A glutamate, set just after two glycines in an acidic loop, marks this site on the cyclic-phosphate processing Receiver domain-containing protein from Erysipelotrichales. The binder is an antibody Fv. Nothing here has been made or assayed: structures and binding outcomes are all predictions.

Target: MKKIFVDDKRTFSAAKKYGYNCVRTYQQCITLLSVFKDIDAINLDYDLGGEETGLDILIYMKQNNIKVREIYIHSTHLEGVKEMEKFIKYNFKDVDYLYCPYSE

Starting design: VH: EVQLVESGGGLVQPGGSLRLSCAASGFTFSSYSMHWVRQAPGKGLEWVGALYVGGTTYYNSNLKSRFTISRDTSKNTVYLQMNSLRAEDTAVYYCARTRLPLARGSFGYWGQGTLVTVSS VL: DIQMTQSPSSLSASVGDRVTITCRASESVSSSLSWYQQKPGKAPKLLIYNAKNLQSGVPSRFSGSGSGTDFTLTISSLQPEDFATYYCKQNYSFRNTFGQGTKVEIK

Numbering is sequential along each chain. Binder residues carry VH or VL, and unprefixed residues are the target's.

That glutamate, E51, starts out in a salt bridge with VH R99. Nearby, D47 pairs with VH R104, while a helix bearing E79, E83 and K86 meets CDR-L3 and CDR-H2.

Versus the starting design, VH R99N with VL S32N is predicted to bind far worse. VL S32 has no stable contact to lose, but a short, neutral asparagine cannot replace the salt bridge from VH R99 to E51. That is a plausible cause, though the variant has no reliable pose to inspect.

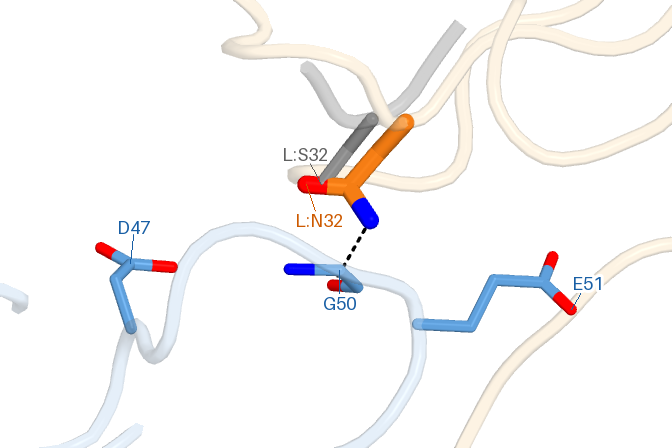
VL S32N near D47, G50 and E51, with the old side chain gray, the new one orange and target residues blue. These views use one predicted model apiece and draw its polar contacts as dashes; the text goes by what most predictions agree on, which may be fewer bonds.

The variant with VH R104Y and VL F94Y is expected to bind much less strongly than the start. It removes the charge that pairs with D47 and adds a hydroxyl to a ring that lies against Y46, E79 and E83. Its placement is uncertain, and either substitution could be responsible.

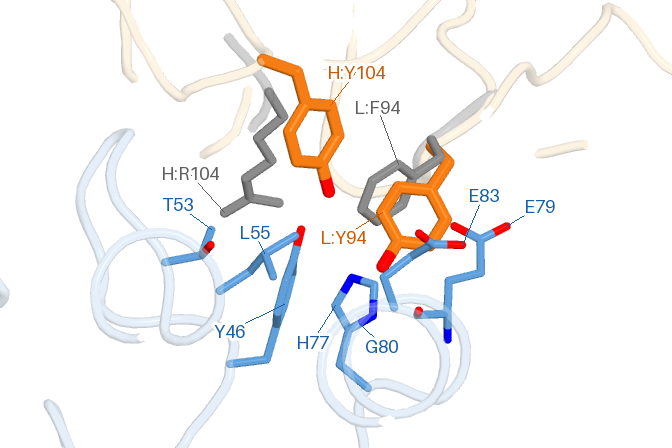
VH R104Y and VL F94Y laid onto the earlier design's pose, near Y46, T53, E79 and E83.

Grafting VH T56S and VL S31R onto the start improves its modelled grip. Serine keeps threonine's hydrogen bonds to E83 and K86 but no longer packs against E83. VL R31, like the serine before it, only grazes G49. The contacts do not explain the gain, though extra positive charge may suit this acidic surface. Both substitutions are carried forward.

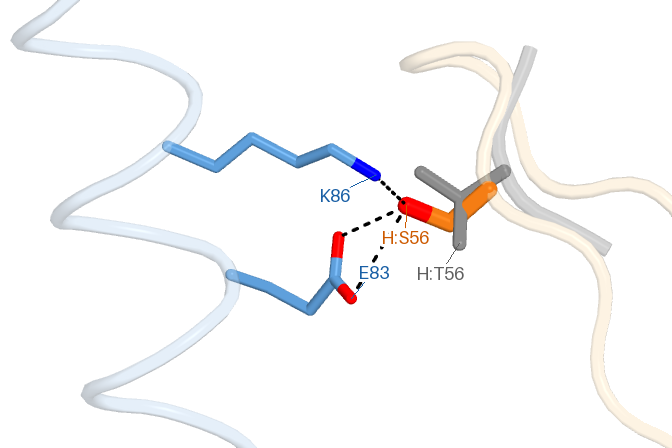
VH T56S beside E83 and K86.

With VH G54L and VH L102H, predicted affinity improves over the best design so far. Where glycine had no lasting contact, VH L54 rests against L55 and F87, and its backbone hydrogen-bonds to K86. VH H102 hydrogen-bonds to E52, replacing a leucine that lay among E51, E52 and D56. Each seems a better match for its surroundings, one nonpolar and one polar, and both are kept.

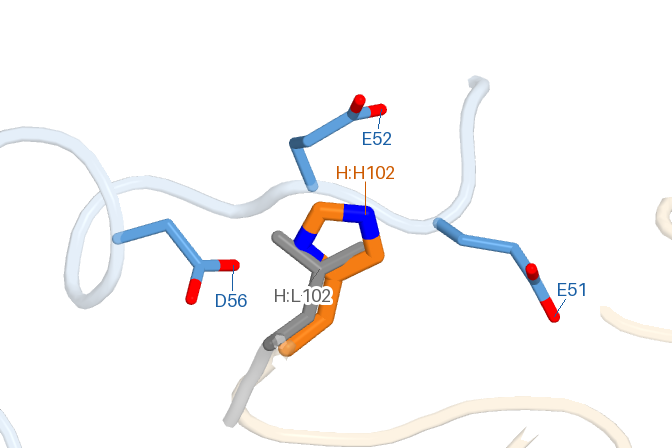
VH L102H among E51, E52 and D56.

Computed binding under VH R99F and VL S93T is severely impaired. Phenylalanine gives up the E51 salt bridge and finds no steady partner. Threonine retains a hydroxyl, yet loses serine's hydrogen bond to E79. Losing polar links to both glutamates probably accounts for the drop.

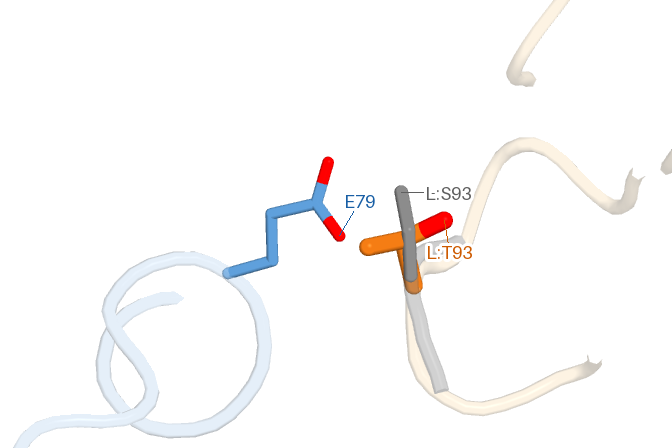
VL S93T beside E79.

Versus the best design so far, VL Y49F with VL Y92H is predicted to bind worse. Phenylalanine sits more snugly on E51, but histidine keeps only the backbone hydrogen bond to H77, losing tyrosine's packing against D47 and H77. VH A103 also lets go of L55 and D56, so the cost may extend to CDR-H3.

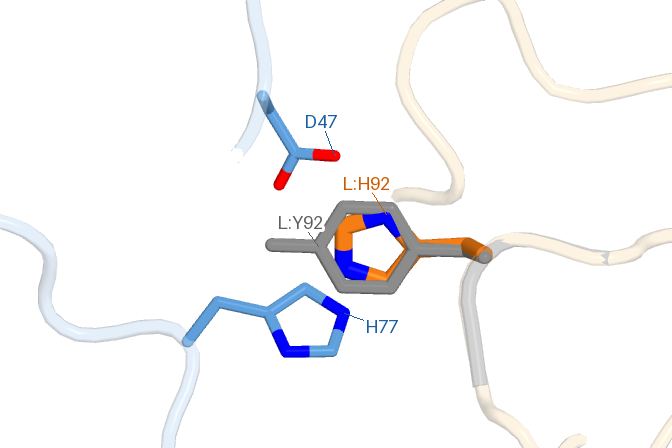
VL Y92H with D47 and H77.

The variant with VH Y58D and VL S30E is expected to bind much less strongly than the best design so far. VL S30 hydrogen-bonds to D47; glutamate instead forms a salt bridge with K9 while bringing negative charge close to D47. VH D58 loses tyrosine's light touch on E79 and E83. Repulsion from the acidic surface may outweigh the new bridge.

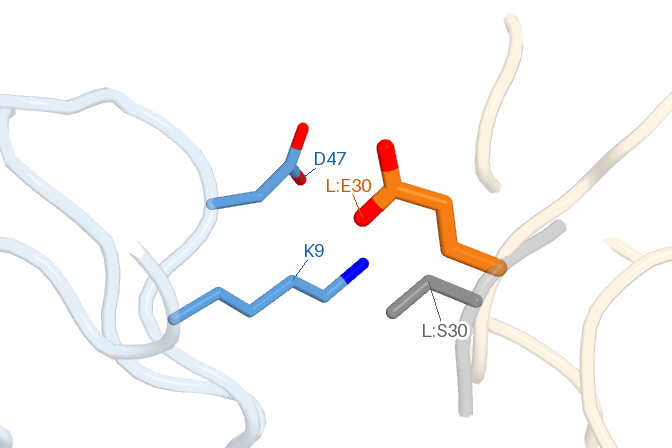
VL S30E with K9 and D47.

Grafting VH R104Y and VL F94R onto the best design so far greatly loosens its modelled grip. Gone are the arginine that bridges to D47 and the ring that nestles among Y46, H77, E79, G80 and E83. A new arginine elsewhere apparently does not compensate, though no dependable pose emerges.

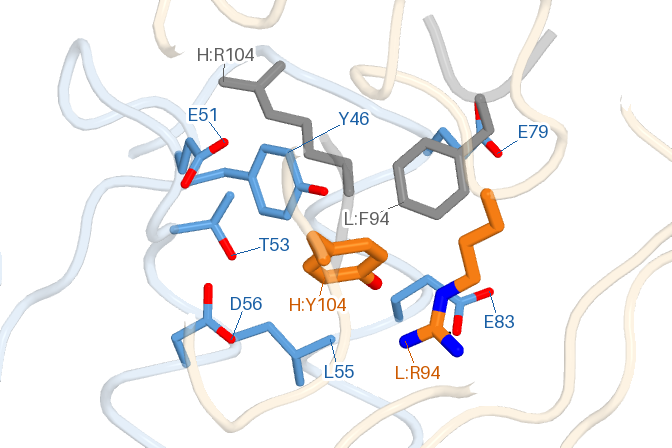
VH R104Y and VL F94R near Y46, T53, E79 and E83.

With VH G55N and VL S30N, predicted affinity rises above that of the best design so far. VL N30 keeps the hydrogen bond to D47 and adds one to K9: a neutral amide can donate to the acid and accept from the lysine. VH N55, like glycine, makes no stable contact, although neighbouring VH L54 gains packing against K86. Either substitution may contribute, and both are carried forward.

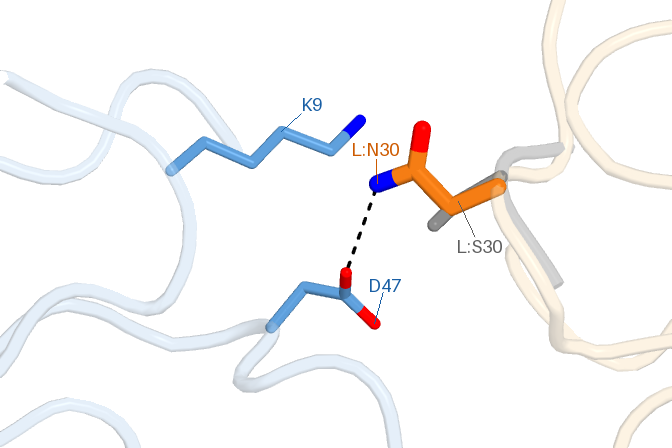
VL S30N with K9 and D47.

Computed binding under VH Y58H and VL Y92L is severely impaired. Beforehand, VH Y58 lies against E79, and VL Y92 against D47 and H77. Smaller side chains may not cover those surfaces, but the variant cannot be placed well enough to tell.

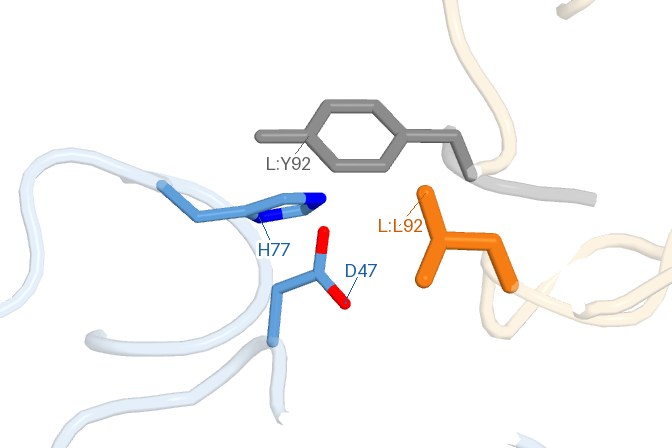
VL Y92L with D47 and H77.

Versus the best design so far, VH L54H with VH S56N is predicted to bind worse. Histidine still meets L55 and F87, and both new side chains hydrogen-bond to E83. Neither position retains its hydrogen bond to K86, however, and VL N30 loses K9. These losses may outweigh new contacts between VH Y58 and E83.

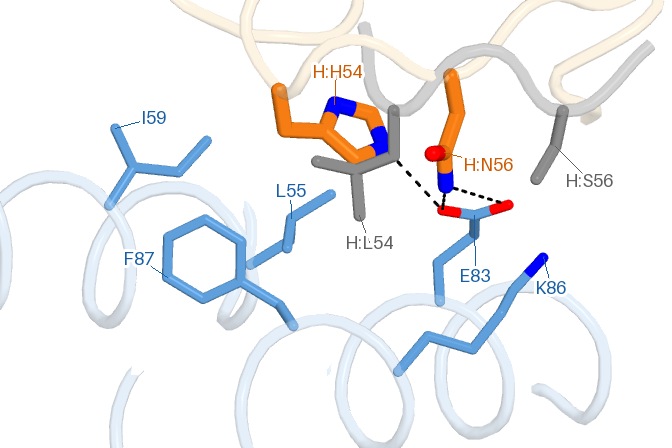
VH L54H and VH S56N near L55, E83, K86 and F87.

The variant with VH G105D and VL Y49W is expected to bind much less strongly than the best design so far. Both original residues only brush E51. Tryptophan packs against it, but aspartate finds no partner, and VH L54 and VH A103 both leave L55. Added bulk or negative charge near E51 may displace the loops.

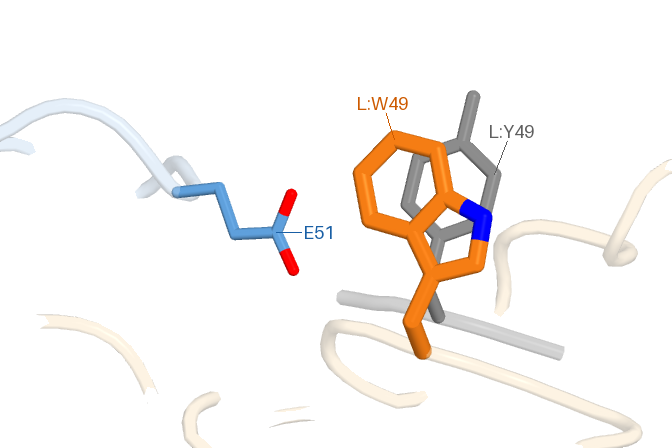
VL Y49W beside E51.

Grafting VH G105K and VL N50S onto the best design so far greatly loosens its modelled grip. Lysine gains a salt bridge to D47 and a hydrogen bond to the G50 backbone. Serine, however, loses asparagine's bond to the G49 backbone, while VH L54 leaves L55 and VH H102 stops packing against E52 and D56. The new bridge seems not to repay the wider disruption.

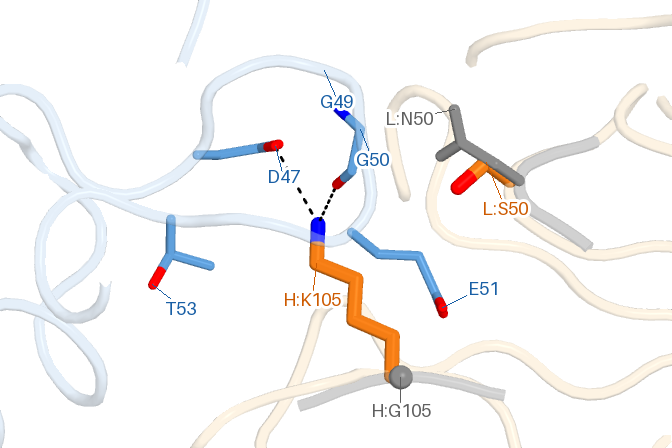
VH G105K and VL N50S near D47, G49, G50 and E51.

With VH R99H and VH A103Q, predicted affinity declines from the best design so far. Histidine, shorter than arginine and mostly neutral, merely skims E51 in place of the salt bridge. Glutamine stays against L55 but loses alanine's backbone hydrogen bond to D56. Either loss could matter.

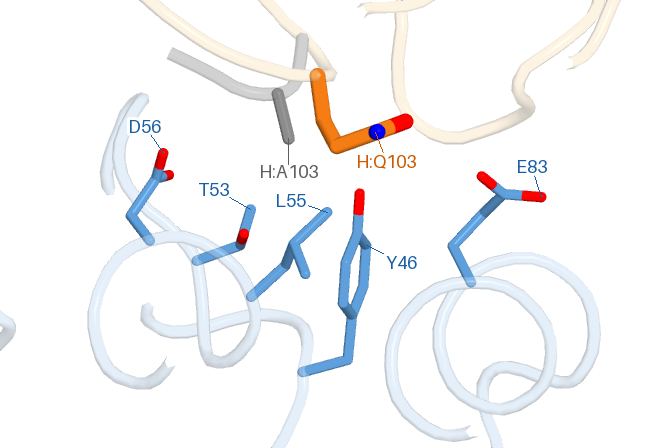
VH A103Q near T53, L55 and D56.

Computed binding under VL N30D and VL Y92E is impaired. Aspartate bridges to K9, and glutamate preserves the contacts with H77. Both, though, put negative charge beside D47, which previously had a hydrogen bond from the amide and packing from the ring. VL D30 also approaches D8, making repulsion a likely explanation.

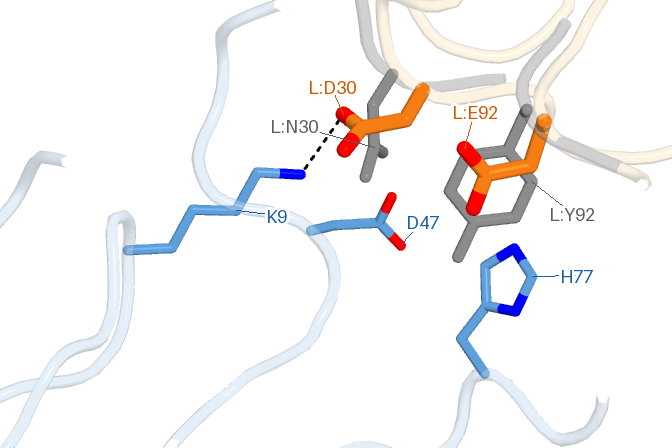
VL N30D and VL Y92E with K9, D47 and H77.

The best design overall combines VH G54L, VH G55N, VH T56S and VH L102H with VL S30N and VL S31R. It is predicted to bind far better than the start, with a confidently modelled interface.

Final design: VH: EVQLVESGGGLVQPGGSLRLSCAASGFTFSSYSMHWVRQAPGKGLEWVGALYVLNSTYYNSNLKSRFTISRDTSKNTVYLQMNSLRAEDTAVYYCARTRLPHARGSFGYWGQGTLVTVSS VL: DIQMTQSPSSLSASVGDRVTITCRASESVNRSLSWYQQKPGKAPKLLIYNAKNLQSGVPSRFSGSGSGTDFTLTISSLQPEDFATYYCKQNYSFRNTFGQGTKVEIK

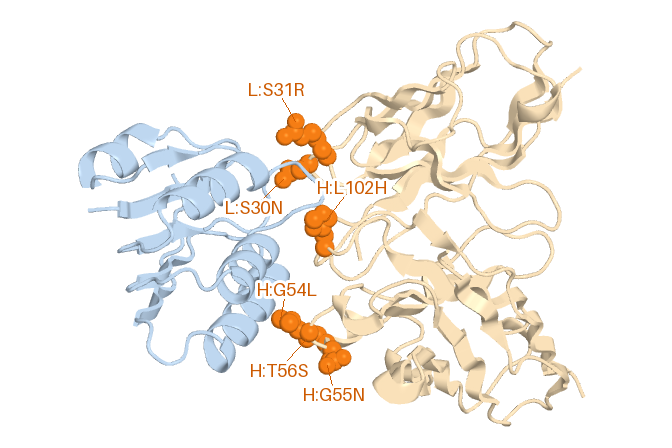
The final complex, with the target pale blue, the binder pale orange and side chains that differ from the start as orange spheres.

Because substitutions come in pairs, the preferences of single positions are inferences. The predictions favor keeping arginines opposite the acids: VH R99 at E51, VH R104 at D47 and VL R95 at E79. They favor aromatic rings at VL Y92 and VL F94 around H77, a leucine at VH 54 against L55 and F87, and a small VH A103 whose backbone reaches D56.

Around these, the modelled interface favors polar side chains: VL N30 between K9 and D47, VH S56 between E83 and K86, VH H102 by E52, VH S106 at E51 and VL S93 at E79, with VL N50 and VL R31 bonding to the G49 backbone. The predictions disfavor acidic side chains near D47, replacing VH G105 with a residue of either charge, and gaining a new contact at the expense of established ones on L55, D56 or K86.